The target was an RGS domain-containing protein from Spongospora subterranea, and the sequence used may represent only one domain of it.

Target sequence: MYKLGKGGQASATNDTKQHELERFLRTEKGFAAFKAHLMKEFSVENLLFWSDVQKFKASCTGDSQMTSSTLQIANDIYHKYLAEEAPLEVNLPSELIKQFRQEIFVLSLDGSTINSNTFDKAAFQILELMKVDSLKRFLLTNPPSWSEFQEENSDRPISIR

The site combined helical residues (Lys35, Met39, Val44, Glu45, Leu48 and Lys80) with loop residues (Phe42, Glu85, Ala86, Pro87 and Leu88), a mixture of charged and nonpolar side chains. The binder was a 67-residue minibinder.

Starting binder: SAWNEKSPPEQLAYAIRKEAALERKIRANEELVRTDGAMADVYRLFKRFAEVRLERVRRALKRLRAQ

Structure prediction before any mutation:
């Protein structure tokens, strides 16, 4: 019952769409369909970065915090997406990318600046970018994967009684 | 820090650095095709992106060096 009275429709428009995109991307069909769309738009690195950050965060909560293996996962994300000349370099605001390159991964080689939240701001910015840009164009194609997702999630949290 | 704000020598230096960066990005994606084959289609795609950009940078270098 509490969920029924929780959300103000007007104040949650952006937040609701972002949570909806996240739920869509956590399904196999949703992820595959959006990945294919982003490959056509030459921006698939955004989704892959977001996905790898989710896996990193899961590795941190499933075990003790910063083990050598979780630090290696963080280093792999940095070198794959954030380092200068990264093979799948993502497009982030210059101030944020400089923070990774100049403070978090260069000045602290022992991993003392790395924690489970290290990539959160970047992943949020990338998810926002995908929501306001790529998702809009994806939805204009009337993709079946989105329609099926909405039908499966159209059971609104209303009183059943 | 926009391209148009750079002097011609600064544009040349930037383009030379960008050429080298794109060549390294191509090699990094080639290596990932070999070492992470499950994602090879993505790495081949990014290699192709870098190759297209590298071609554009090389055309700009040709023009800048002719000045």
């Amino acid at each position: 019952m509490y969920k029924l009275g929780k959300g103000g429709q007007a104040s949650a428009t952006n937040d609701t769409k972002q949570h909806e995109l996240e739920r869509f991307l956590r399904t196999e069909k949703g992820f595959a369909a959006f990945k294919a769309h982003l490959m056509k738009e030459f921006s698939v690195e955004n989704l892959l970065f977001w996905s790898d950050v989710q896996k990193f965060k899961a590795s941190c909560t499933g075990d003790s915090q910063m083990t050598s293996s979780t630090l290696q996962i963080a280093n792999d994300i940095y070198h794959k997406y954030l380092a200068e000349e990264a093979p799948l370099e993502v497009n982030l605001p210059s101030e944020l990318i400089k923070q990774f390159r100049q403070e978090i991964f260069v000045l602290s080689l022992d991993g003392s600046t790395i924690n489970s939240n290290t990539f959160d701001k970047a992943a949020f910015q990338i998810l926002e970018l995908m929501k306001v840009d790529s998702l809009k164009r994806f939805l204009l194609t009337n993709p079946p994967s989105w329609s099926e997702f909405q039908e499966e999630n159209s059971d609104r949290p209303i009183s059943i009684r | 820090s926009a391209w148009n704000e750079k002097s011609p020598p600064e544009q040349l230096a930037y383009a030379i650095r960008k050429e080298a960066a794109l060549e390294r990005k191509i090699r990094a994606n080639e290596e990932l095709v070999r070492t992470d084959g499950a994602m090879a289609d993505v790495y081949r795609l990014f290699k192709r992106f870098a190759e297209v950009r590298l071609e554009r940078v090389r055309r700009a270098l040709k023009r800048l060096r002719a000045q």

All structures and outcomes described here were predicted by computation, and none was measured experimentally. Each variant was made from the best design so far, the incumbent, and compared with it.

## Variant 1: Y43D

Y43D replaced Tyr43, in the binder's second helix, with aspartate. The starting design had no reliable placement on the target, so the tyrosine's partners were unknown. The modelled interface deteriorated, and the mutation was dropped. The variant could not be placed either, leaving no contacts to explain the result.

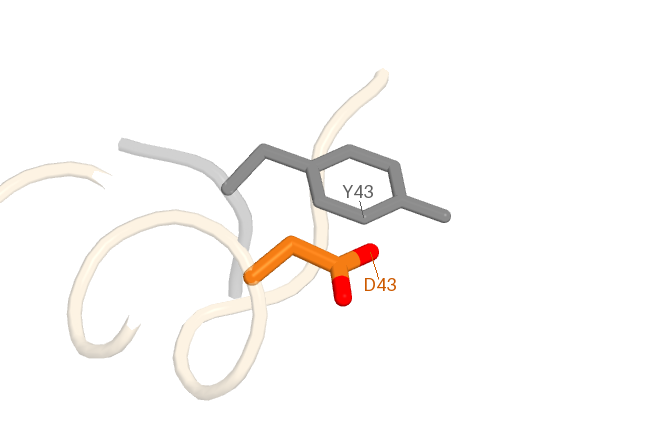
Y43D, with the old binder laid onto the new pose, the old side chain gray and the new one orange; target residues, blue in close-ups, are too distant to appear. Each close-up shows one of several predicted models, with close polar atoms joined by dashes; some don't hold up in repeat predictions, and the text doesn't count them.

## Variant 2: R24Q

R24Q exchanged Arg24, in the binder's first helix, for neutral glutamine. No partners could be assigned to the arginine. The modelled interface was essentially unchanged, and the starting design remained the incumbent. The binder's position was still uncertain.

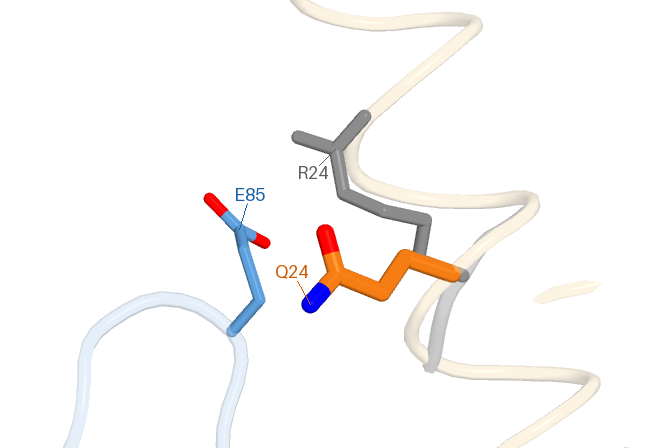
R24Q, shown with target Glu85.

## Variant 3: L45Q

L45Q put a polar amide in place of Leu45, a residue of the binder's second helix whose contacts were likewise undefined. The modelled interface improved, and this variant became the incumbent. The binder now had a credible placement, with Gln45 resting against target Phe42. Glutamine can lie along an aromatic ring while offering hydrogen bonds that leucine cannot, which may have helped define the arrangement.

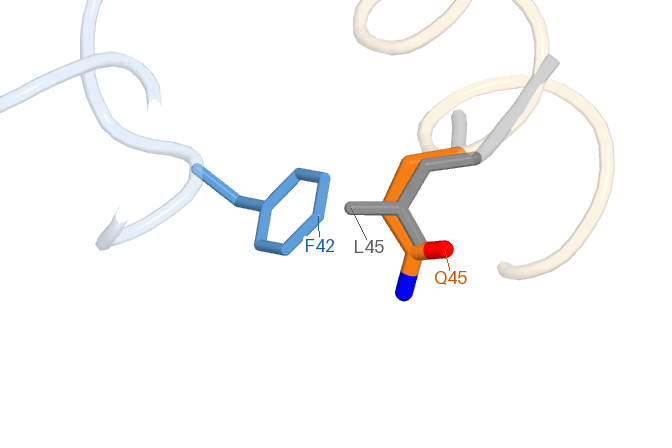
L45Q and target Phe42, with the old binder laid onto the new pose.

## Variant 4: A21Q

A21Q lengthened binder Ala21, a first-helix residue that lay against target Glu85. The modelled interface deteriorated sharply, so alanine stayed. The variant lost its defined placement, possibly because the helix approached the target loop too closely to accommodate glutamine.

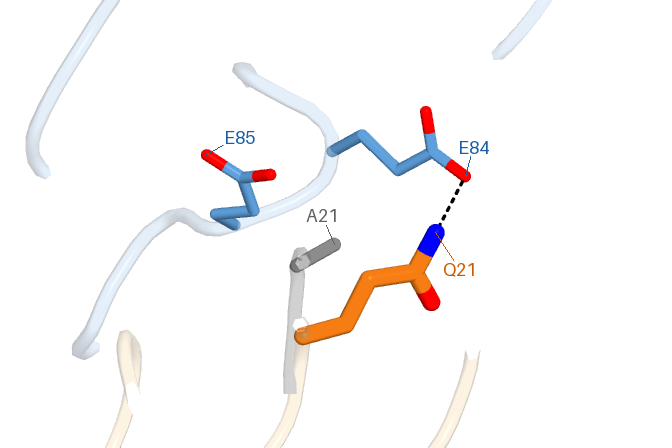
A21Q, shown with target Glu84 and Glu85.

## Variant 5: L22Y

The binder's next residue, Leu22, also touched target Glu85, and L22Y made it aromatic. The modelled interface deteriorated and the incumbent stood. No dependable arrangement emerged, so a poor fit of the larger, rigid ring was only a conjecture.

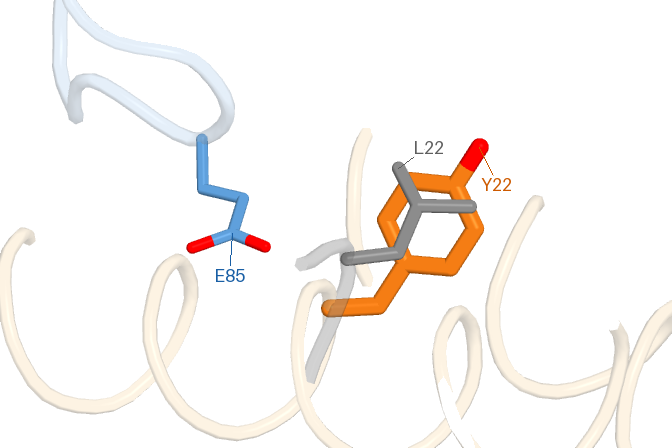
L22Y, shown with target Glu85.

## Variant 6: Y43L

In the incumbent, binder Tyr43 packed against target Leu88. Y43L kept a hydrophobic side chain there but removed the ring and hydroxyl. A large deterioration of the modelled interface followed, and tyrosine was retained. The binder could no longer be positioned reliably. Since both aspartate and leucine had fared worse, tyrosine's reach, shape or hydroxyl probably mattered.

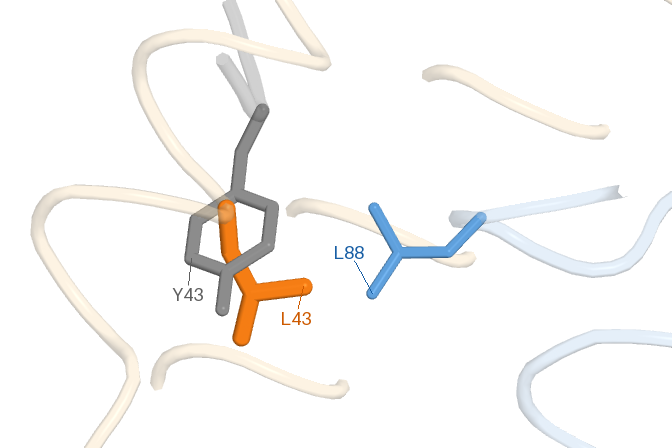
Y43L, shown with target Leu88.

## Variant 7: L32I

L32I swapped Leu32, which met target Pro87 from the binder's first helix, for its isomer. The modelled interface deteriorated greatly, and the variant was discarded. Its placement was too uncertain to assign contacts. Isoleucine branches nearer the backbone, which may have disturbed either the helix or the fit against proline.

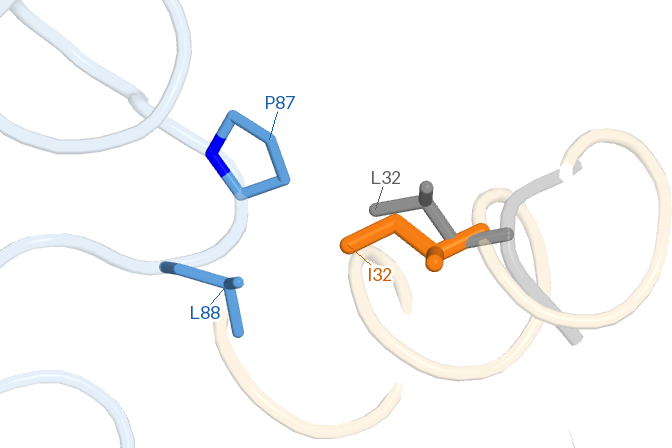
L32I, shown with target Pro87 and Leu88.

## Variant 8: M39N

M39N substituted asparagine for the binder's own Met39, a loop residue that leaned on target Lys35. The modelled interface improved greatly, giving a new incumbent, L45Q+M39N.

Binder Asn39 formed a hydrogen bond with target Lys35 and packed against target Leu48. Nearby, binder Asp36 gained a salt bridge to target Lys80, while binder Asp41 and Val42 came against target Met39 and Leu48, respectively. Salt bridges were lost from binder Arg17 and Lys18 to target Glu84, and from binder Arg53 to target Glu85. The short amide, a natural partner for lysine, probably let the loop settle against the target's helices, with gains that outweighed those losses.

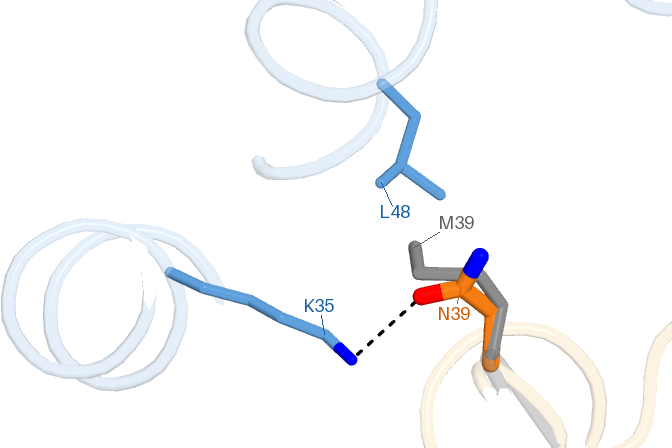
M39N with target Lys35 and Leu48, the old binder laid onto the new pose.

## Variant 9: K25D

K25D reversed the charge of binder Lys25, in the first helix, which lay along target Glu85 and formed a salt bridge with it. The modelled interface deteriorated, and lysine was kept. Asp25 only grazed target Glu85 and Pro87. Binder Tyr43 gained contact with target Leu48, but binder Ala21 and Leu32 lost their packing against Glu85 and Pro87, respectively. Replacing attraction with repulsion likely loosened this helix from the target loop.

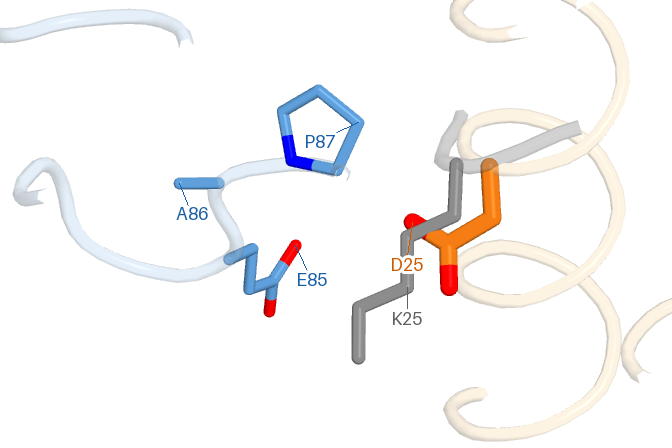
K25D, shown with target Glu85, Ala86 and Pro87.

## Variant 10: A28L

A28L enlarged Ala28, which touched target Pro87 from the binder's first helix. The modelled interface held about level, and the mutation was not carried forward. Leucine met the same proline without finding another partner, so the extra nonpolar bulk apparently added little.

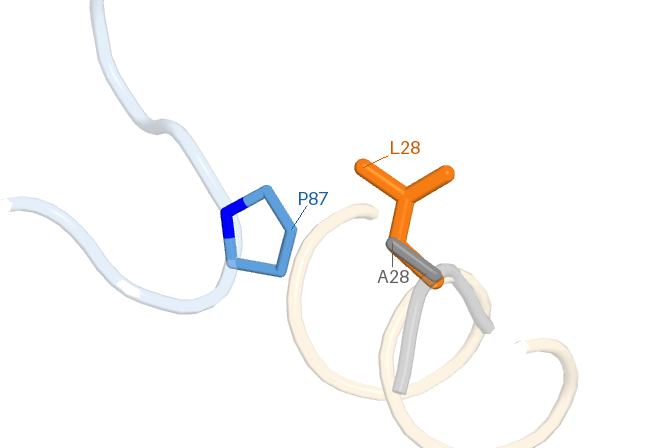
A28L, shown with target Pro87.

## Variant 11: N29S

Binder Asn29, also in the first helix, made only glancing contact with target Pro87 and Leu88. N29S shortened it. The modelled interface deteriorated, leaving the incumbent in place. Serine still brushed Pro87 but no longer reached Leu88, a loss too faint to explain the outcome convincingly.

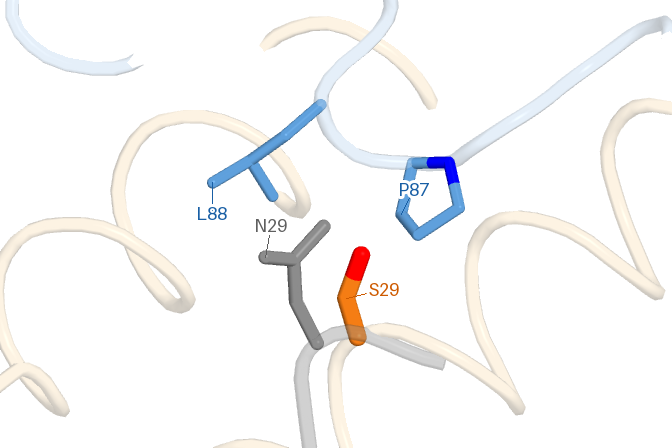
N29S, shown with target Pro87 and Leu88.

## Variant 12: A28D

A28D placed a carboxylate where binder Ala28 met target Pro87. With this mutation the modelled interface improved, and L45Q+M39N+A28D became the incumbent. Asp28 packed against the proline, as alanine and leucine had, so the contacts did not account for the gain. An electrostatic effect was possible, but no new salt bridge to the target appeared.

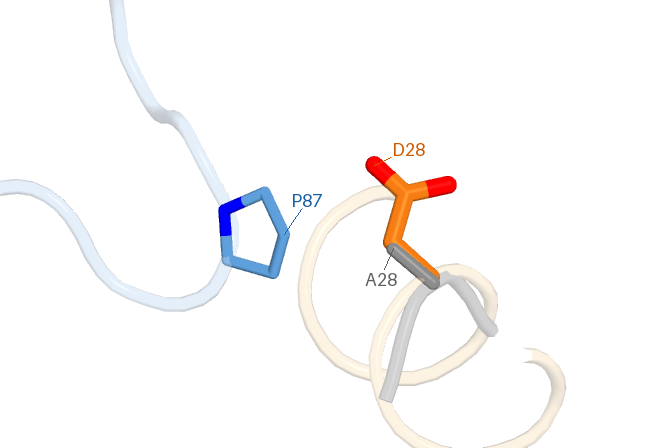
A28D, shown with target Pro87.

## Variant 13: D36Q

D36Q neutralized and lengthened Asp36, the binder loop residue that formed a salt bridge with target Lys80. The modelled interface deteriorated severely, so aspartate remained. Gln36 still reached the lysine, but through a hydrogen bond alone. This suggested that the negative charge mattered, although the added length may also have been costly.

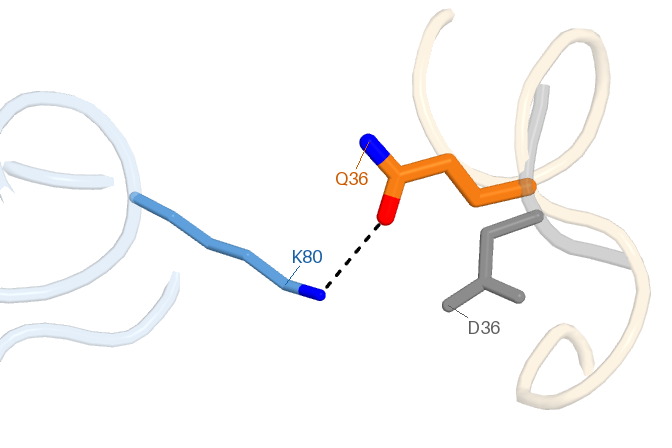
D36Q, shown with target Lys80.

## Variant 14: R24Q

R24Q was now applied to an incumbent in which binder Arg24 had no consistent contact with the target. The modelled interface showed no appreciable change, and arginine stayed. Glutamine found no lasting partner either, as would be expected of a position outside the interface.

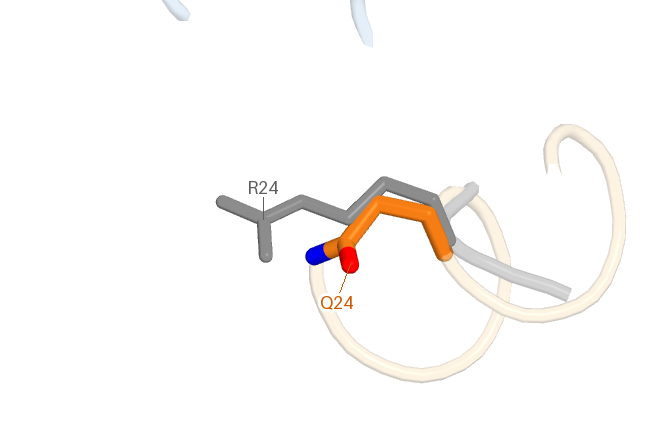
R24Q, with no target residue near enough to be drawn.

## Variant 15: F46W

F46W enlarged the ring of Phe46, in the binder's second helix, which sat against target Glu45 and Leu88. The modelled interface deteriorated steeply, and the variant was set aside. Trp46 kept both partners, and binder Val42 even gained contact with target Leu88. The contacts therefore offered no clear cause, though the bulkier indole may have crowded the site.

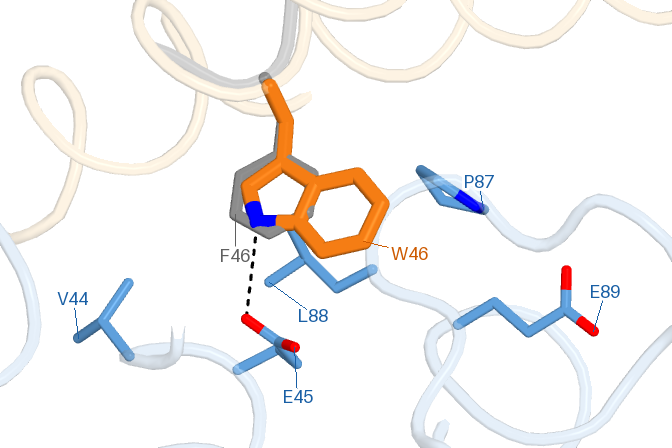
F46W among target Val44, Glu45, Pro87, Leu88 and Glu89.

## Variant 16: Q45W

Q45W replaced binder Gln45, which by now packed against target Met39 and Phe42 and formed a hydrogen bond to that methionine's backbone. The modelled interface deteriorated, and glutamine was retained. Trp45 preserved the packing but lost the hydrogen bond. Leucine had also been inferior here, suggesting that the amide supplied something hydrophobic contact alone could not.

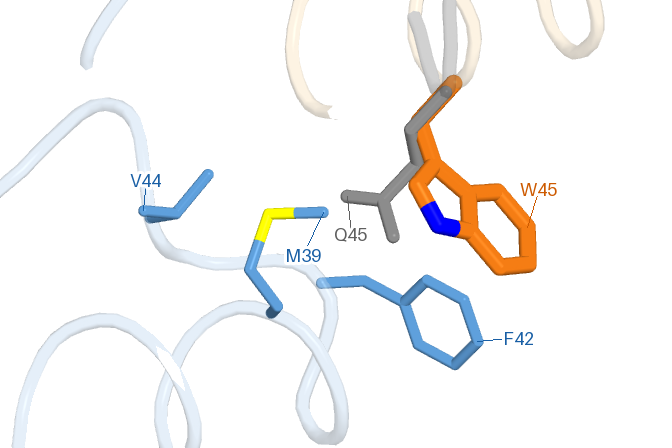
Q45W, shown with target Met39, Phe42 and Val44.

## The resulting design

The best design overall was L45Q+M39N+A28D. Its modelled interface had improved greatly over the start and was predicted with confidence.

Final binder: SAWNEKSPPEQLAYAIRKEAALERKIRDNEELVRTDGANADVYRQFKRFAEVRLERVRRALKRLRAQ

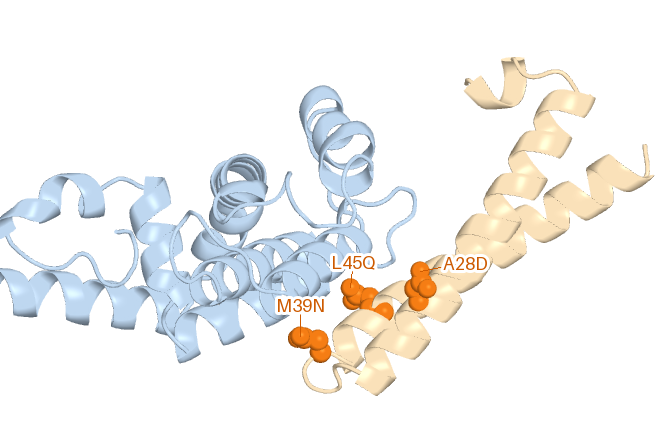
The whole final complex, with the target pale blue, the binder pale orange and the side chains that differ from the start as orange spheres.

## What the predictions favored

The binder's first helix followed the target loop. Binder Lys18 and Lys25 formed salt bridges with target Glu85, against which binder Ala21 also packed, while binder Asp28 and Leu32 covered target Pro87. The predictions favored a small residue at position 21, a positive charge at 25, leucine at 22 and 32, and, for unclear reasons, aspartate at 28 and asparagine at 29.

Around the binder's loop, they favored short acidic or polar side chains facing the target's lysines. Binder Asp36 paired with target Lys80, and binder Asn39 and Asp41 with target Lys35.

The second helix supplied much of the nonpolar packing. Binder Val42 met target Met39, Val44 and Leu48, binder Tyr43 and Phe46 shared target Leu88, and binder Phe49 lay against target Phe42. Side chains that both packed and formed hydrogen bonds were preferred at positions 43 and 45, where tyrosine engaged target Lys80 and glutamine the backbone of target Met39. Binder Lys18, Asp41, Val42 and Phe49 were never varied, so their roles rested on modelled contacts alone.

For predicted binding, the binder changes to avoid were added bulk at 21, 22 or 46, charge reversal at 25, branching near the backbone at 32, loss of the charge at 36, removal of the tyrosine at 43, and a hydrophobic substitute for the amide at 45.